An aspartate, set among threonines and a leucine, lay on the helical face of this site. The target was an ESAT-6-like protein from Actinomycetes, and the binder was an antibody Fv.

Target sequence: MSERGLVVHQGSLSSMETALADATTAITQQIDELLEEVERLTPSWEESSESHAAHLEHQQKLRDGVKQLTDALDQVTQKLATYREDAREIEVENVAIVN

Starting design: VH: QVQLQQSGPRLVRPSQTLSLTCAISGDSVSRRRKSWSWIRQSPSRGLEWLGRTYYRGHWFDDYAVSVKSRITVNPDTSRNQFTLQLNSVTPEDTALYYCARGSSTKGPIRYHFDYWGQGTLVTVSS VL: QSALTQPASVSGSPGQSITISCTGTSSEFALSGGVSWYQQHPDKAPKVLLYEVNKRASGVSSRFSGSKSGNTASLTISGLQAEDQADYHCSSQASIHTFVFGGGTKLTVL

The predicted pose of the binder on its target:
Amino acid sequence: MSERGLVVHQGSLSSMETALADATTAITQQIDELLEEVERLTPSWEESSESHAAHLEHQQKLRDGVKQLTDALDQVTQKLATYREDAREIEVENVAIVN
Amino acid sequence: QVQLQQSGPRLVRPSQTLSLTCAISGDSVSRRRKSWSWIRQSPSRGLEWLGRTYYRGHWFDDYAVSVKSRITVNPDTSRNQFTLQLNSVTPEDTALYYCARGSSTKGPIRYHFDYWGQGTLVTVSS
Amino acid sequence: QSALTQPASVSGSPGQSITISCTGTSSEFALSGGVSWYQQHPDKAPKVLLYEVNKRASGVSSRFSGSKSGNTASLTISGLQAEDQADYHCSSQASIHTFVFGGGTKLTVL
């Protein structure tokens, strides 16, 4: 990657961070709407029924899936921020060498 | 109007569990886009977020890495409150403990702490 | 746990403007727009002033404004009043799952 390509990437990385934040917001809003709809469609069931137990298991899997997705979004967000900081540090070092 | 009222012991011995309660009025602990946090303050560390619980069709929790192995934050929907349990305390856990409501106005991920309890000074000493 | 860096103290005269800085790492500011500011008078709980970098909480004077550039957030208080004498804390929601606070700044109004 050239020196000019690295400098241009700083602007692109900032735009990607903004786009990721917007996508994260949209995805989590859709997840909230889904969870709200599931709650609305699953009325109170008898505690001891077998269909109630199956429902609780599916709800736990849904909860775990939501947690895994938000963890993944968080990891991507953190990696992009780290990558931008690493690229900035390289840019600062290169300016010092040339100057 | 939302109010957070704290209760719990002010003196805890080392190695024991610190337990605090935050009672909520004017809102529900299960309200969506709200979260329920514990934050402590000490002269040496300033404000320190410890953890939270929140409802999004299921109960979720998040904990600060520094206390993750020792902390639990539990909601209690029947009493409309939430609790802090911090295990294995040391004198370094001496602090002014606050409960706080987190609110999000732009999607369900960005929160700020808009209501705070009165604070409970907890001393960890023999 | 890291803390965001704030000056330990700042001072100003009534009517002046002052700015309090809050500096962190890229990781501490990774979740875009997660910056808040809190005012704390002696023996009181903190009170939110700003959230999402520059949005004022309900009932907060327009004398309080916020900005962020790179890894530095700023709180500006214009037209200082004696009642503004307090501690000021910044926070960042560093990730979807975590929050960090600054060390706090004591503002003295002379």

All structures and outcomes here were computed, with no affinity measurements behind them. Binder residues are marked HC (heavy chain) or LC (light chain), and unmarked residues are the target's. Numbering is sequential along each chain and follows no antibody scheme.

In the starting model, the first running best, that aspartate (Asp74) met the third LC loop, CDR-L3. The HC loops covered Thr24, Thr25 and Thr28, the acidic row of Asp32, Glu36 and Glu39, and a stretch from Gln59 to Val66.

The first variant combined LC Ser95Tyr and LC Ile96His in CDR-L3, and scored far below the start. The serine had hydrogen-bonded to Asp74, while the isoleucine had rested against Thr24 and Asp74. The variant could not be placed reliably on the target, and this comparison could not separate the two mutations.

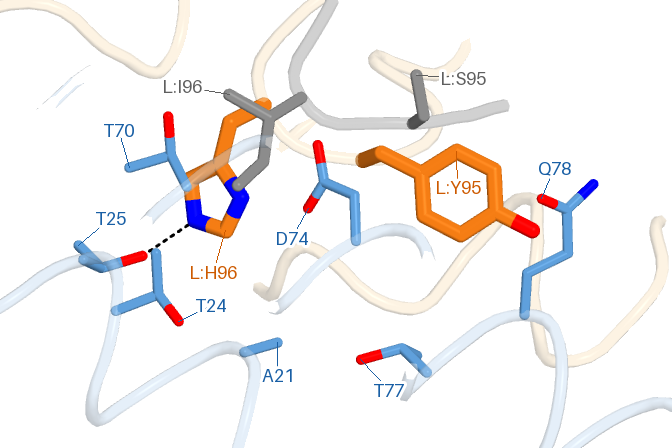
LC Ser95Tyr and Ile96His near Thr24, Asp74 and Gln78, with old side chains gray, new ones orange and target residues blue. Here and below, any dashes link polar atoms that lie close in one sampled model; the text goes by what most predictions agree on, which may be fewer bonds.

HC Arg32Thr, in CDR-H1, greatly reduced predicted binding. The arginine had lain against Glu36 and formed a salt bridge with Glu39. No dependable binding mode emerged with threonine, probably because a short, neutral side chain cannot replace that ion pair.

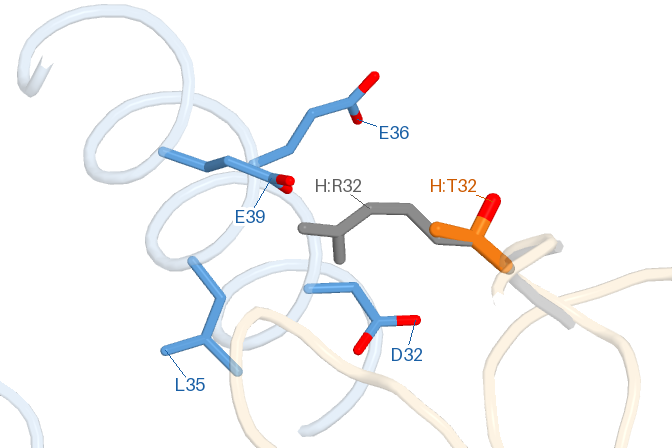
HC Arg32Thr overlaid on the earlier pose, beside Asp32, Glu36 and Glu39.

With HC His58Arg in CDR-H2, the design scored far below the running best. Histidine had hydrogen-bonded to Gln59 and fitted against Leu62 and Arg63. The new complex was too uncertain to read, but a longer, cationic side chain may have been crowded here or repelled by Arg63.

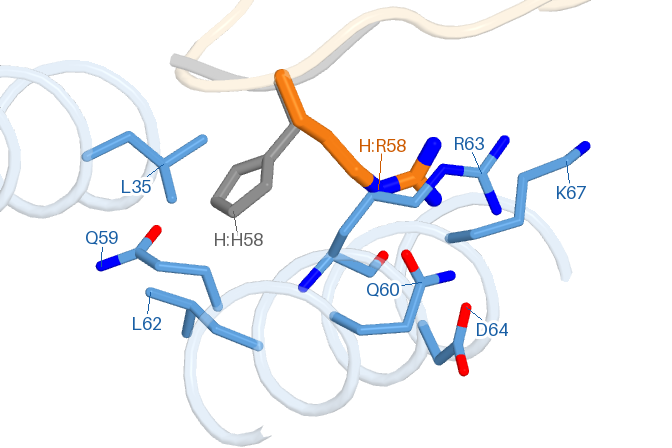
HC His58Arg overlaid on the earlier pose, among Gln59, Leu62 and Arg63.

Pairing HC Gly57His in CDR-H2 with LC Ser26Tyr in CDR-L1 was expected to reduce affinity sharply. The glycine had grazed Leu35 and Glu39, and the serine had touched Ala81 and hydrogen-bonded to Glu85. Either position might have lacked room for a ring, but no trustworthy arrangement was available to settle this.

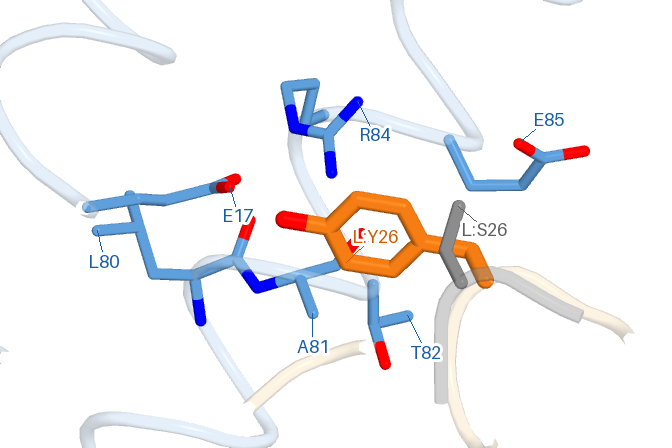
LC Ser26Tyr overlaid on the earlier pose, near Ala81, Arg84 and Glu85.

LC Ser95Tyr alone improved predicted binding and became the running best. It exchanged serine's hydrogen bond to Asp74 for a ring lying across Asp74, Thr77 and Gln78, while LC His97 gained contacts with Thr70 and Asp74. The broader packing apparently outweighed the loss of hydrogen bonds between LC Ser27 and Gln78. This also implicated LC Ile96His in the first variant's decline.

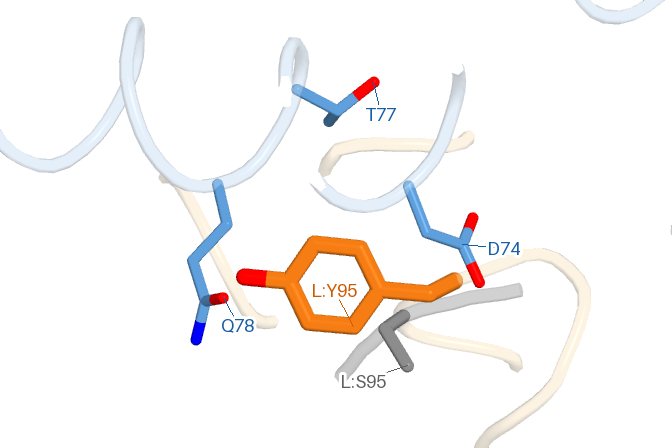
LC Ser95Tyr with Asp74, Thr77 and Gln78.

A variant carrying HC His58Val, LC Tyr95Ser and LC Ile96Leu left predicted binding essentially unchanged and was not kept. Valine still touched Gln59 and Arg63, without histidine's hydrogen bonds, and leucine reproduced isoleucine's contacts. Since serine gave up the tyrosine's reach to Thr77 and Gln78, one or both aliphatic mutations may have compensated.

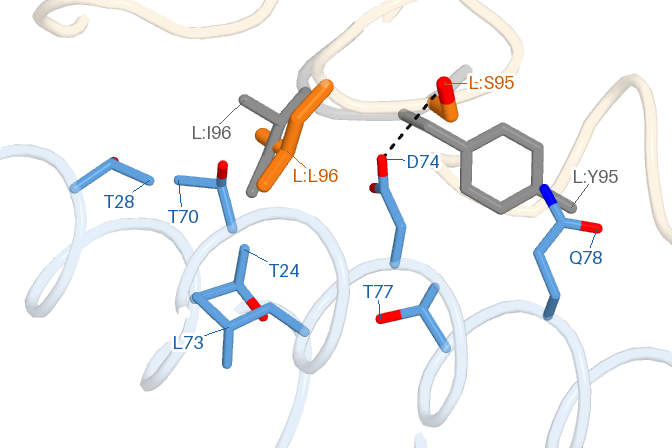
LC Ile96Leu and Tyr95Ser amid Thr24, Leu73, Asp74 and Gln78.

Together, HC Arg32His, HC Phe60Tyr in CDR-H2 and HC Lys106Ser in CDR-H3 scored below the running best. Histidine lost the Glu39 salt bridge, and serine made no lasting contact. Tyrosine left Val66 and hydrogen-bonded to Gln60 and Asp64. The binder shifted, costing LC Ile96 its packing against Thr70 and Asp74, although no single mutation could be blamed.

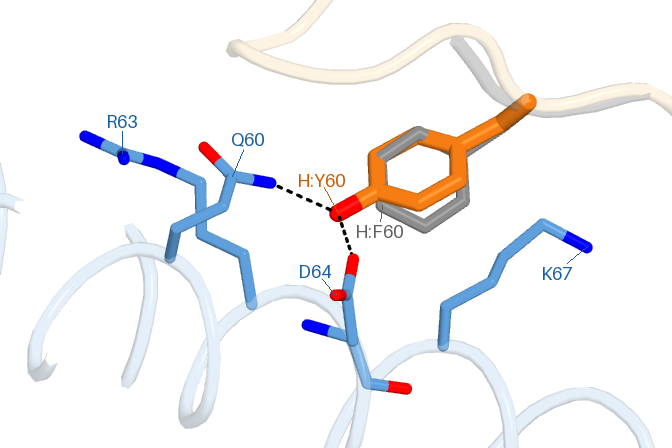
HC Phe60Tyr with Gln60, Arg63, Asp64 and Lys67, the old binder overlaid on the new pose.

HC Arg56Leu in CDR-H2, joined by LC Ser27Lys in CDR-L1, was expected to enhance affinity, and both were carried forward. Leucine surrendered a salt bridge to Asp32 and only brushed Asp32 and Leu35. Lysine settled against Ala81 and Thr82, where serine had hardly reached, and LC Thr25 gained contact with Glu85. The added packing may have supplied the gain, and exposed salt bridges are often worth little, but neither mutation was tested alone.

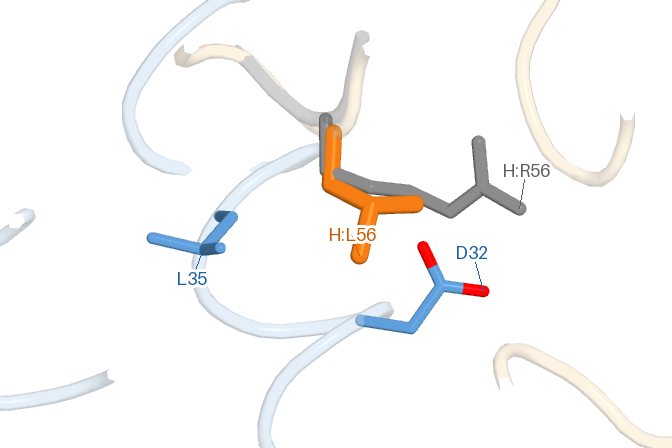
HC Arg56Leu beside Asp32 and Leu35.

After LC Ile96Lys, predicted binding was greatly reduced. Isoleucine had occupied a pocket lined by Thr24, Thr28, Thr70, Leu73 and Asp74, and the lysine variant found no convincing placement. Burying a charge there probably cost more than the nearby aspartate could repay.

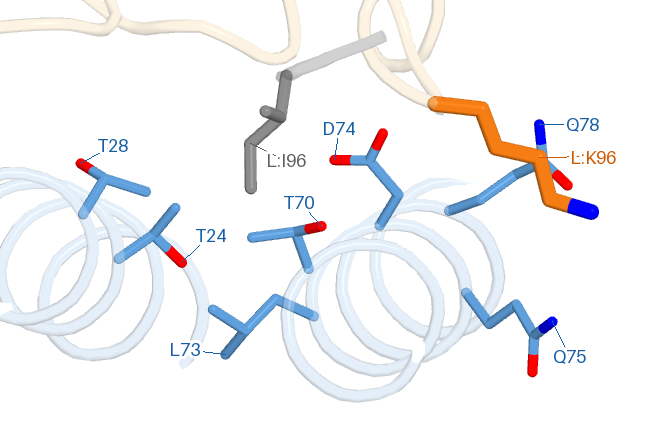
LC Ile96Lys overlaid on the earlier pose, among Thr24, Thr28, Thr70, Leu73 and Asp74.

The combination of HC Phe60Glu, HC Gly107Asn in CDR-H3 and LC Tyr95Thr scored far below the running best. The binder sat differently, with glutamate paired to Lys67 and asparagine hydrogen-bonded to Asp32. Phenylalanine's contacts with Leu35, Arg63 and Val66 were gone, and threonine kept none of the tyrosine's. The new polar bonds seemed a poor exchange for two well-seated rings.

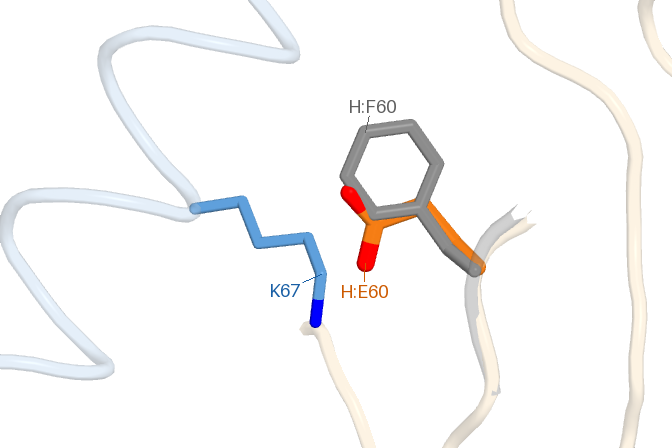
HC Phe60Glu with Lys67, the old binder overlaid on the new pose.

HC Phe60Tyr with HC Gly107Asn was expected to reduce affinity greatly. Tyrosine again engaged Gln60 and Asp64, while asparagine bonded to Thr25. HC Tyr55 lost its hold on Glu39, and HC Arg32 approached the like charge of Arg63. Both variants with this tyrosine suggested that its hydroxyl drew the ring toward polar partners, though neither isolated the effect.

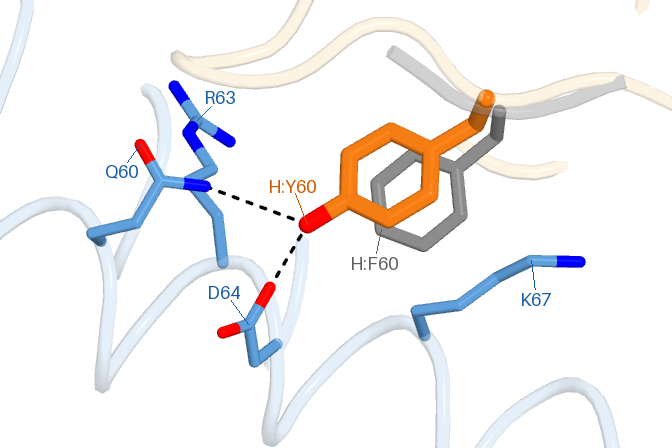
HC Phe60Tyr near Gln60, Asp64 and Lys67, the old binder overlaid on the new pose.

A variant with HC His58Val, HC Arg110Phe in CDR-H3 and LC Ile96Leu scored above the running best and replaced it. Valine stayed against Gln59 and Arg63, leucine filled the isoleucine's pocket, and phenylalanine only skimmed Ala21 and Thr25. Elsewhere, HC Arg33 gained a salt bridge to Glu36 and CDR-H3 adjusted along the threonines. These contacts did not reveal which mutation mattered.

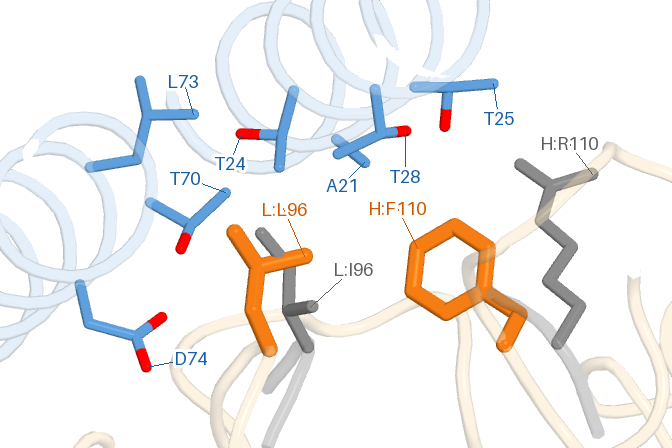
LC Ile96Leu and HC Arg110Phe with Ala21, Thr24, Thr25, Leu73 and Asp74.

LC Tyr95Leu plus LC Leu96Asp reduced predicted binding severely, leaving no well-defined complex. The ring over Thr77 and Gln78 was removed, and a carboxylate replaced the leucine next to Asp74. Charge burial and repulsion were plausible causes, in keeping with the results for histidine and lysine at LC position 96.

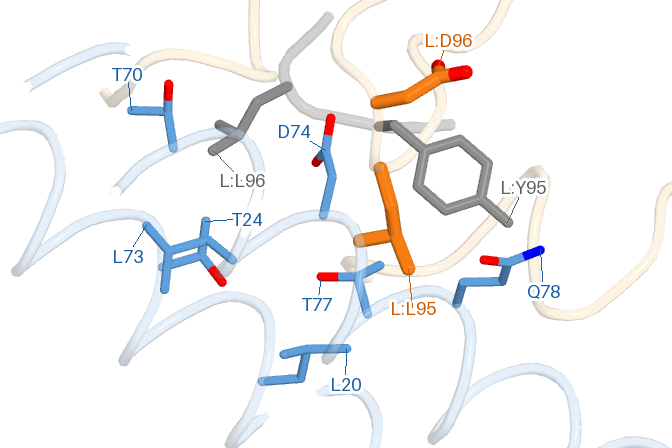
LC Tyr95Leu and Leu96Asp overlaid on the earlier pose, near Thr24, Leu73, Asp74 and Thr77.

When HC Val58Leu, HC Pro108Gly in CDR-H3 and LC Leu31Ile in CDR-L1 were combined, the variant scored below the running best. The new HC leucine added contact with Leu62, but glycine lost proline's fit against Thr28 and Asp32. LC Leu31 had nestled against Leu20, Thr24 and Thr77, whereas isoleucine scarcely met Asp74 and Thr77. The lost packing probably outweighed the gain.

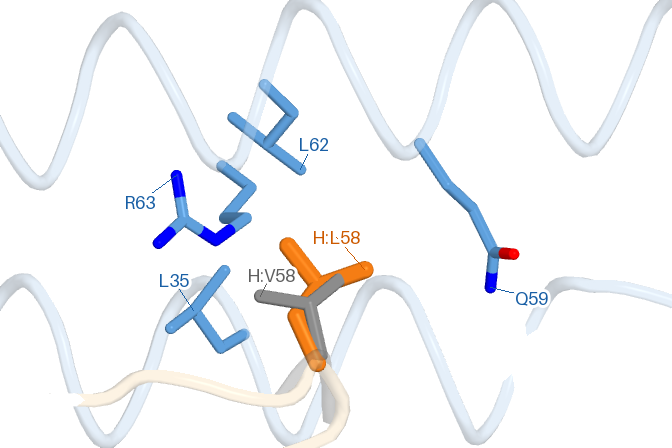
HC Val58Leu among Leu35, Gln59, Leu62 and Arg63.

On its own, LC Tyr95Ser reduced predicted binding. Serine made only glancing contact with Asp74 and none with Thr77 or Gln78. This mirrored the earlier forward mutation and supported the value of the ring's broad surface.

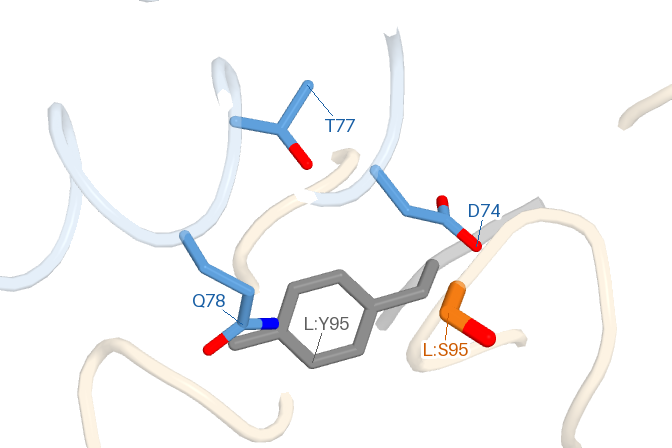
LC Tyr95Ser with Asp74, Thr77 and Gln78.

HC Arg32Lys with LC Tyr95Gln scored far below the running best. Lysine kept the Glu39 salt bridge but lost arginine's contacts with Asp32 and Glu36, and HC Arg33 also parted from Glu36. Glutamine touched Asp74 and Gln78 but missed Thr77. Charge alone may not have replaced arginine's broad, multiply bonding head, although either mutation could have contributed.

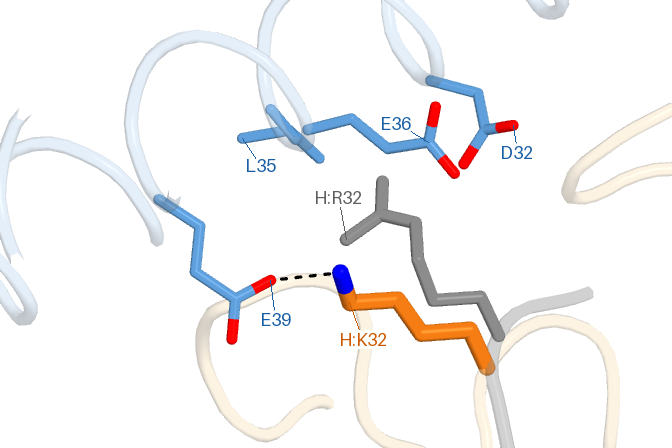
HC Arg32Lys beside Asp32, Leu35, Glu36 and Glu39.

The best design overall carried HC Arg56Leu, His58Val and Arg110Phe with LC Ser27Lys, Ser95Tyr and Ile96Leu. It scored far above the start, and its interface was modelled with confidence.

Final design: VH: QVQLQQSGPRLVRPSQTLSLTCAISGDSVSRRRKSWSWIRQSPSRGLEWLGRTYYLGVWFDDYAVSVKSRITVNPDTSRNQFTLQLNSVTPEDTALYYCARGSSTKGPIFYHFDYWGQGTLVTVSS VL: QSALTQPASVSGSPGQSITISCTGTSKEFALSGGVSWYQQHPDKAPKVLLYEVNKRASGVSSRFSGSKSGNTASLTISGLQAEDQADYHCSSQAYLHTFVFGGGTKLTVL

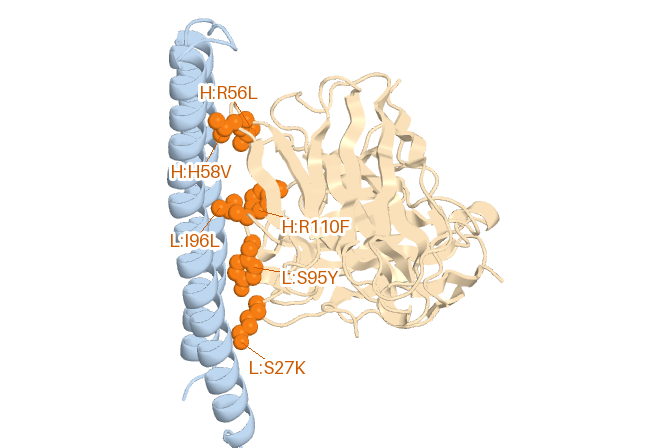
The whole final complex, with the target pale blue, the binder pale orange and side chains that differ from the start as orange spheres.

The predictions favored a binder that surrounded Asp74 with close packing: tyrosine at LC position 95, reaching Thr77 and Gln78, and leucine or isoleucine at LC position 96, filling the threonine-rich pocket while its backbone bonded to Asp74. Along the acidic row they favored HC Arg32, supported by HC Arg33 and HC Tyr55. Near Arg63, they favored phenylalanine at HC position 60 and accepted valine or histidine at HC position 58. HC Pro108 and LC Leu31 seemed worth keeping, although, like HC Phe60, they were changed only alongside other residues.

The changes to avoid, by these predictions, were polar or charged side chains at LC position 96, arginine at HC position 58, replacement of HC Arg32, and trades of aromatic packing for new polar bonds.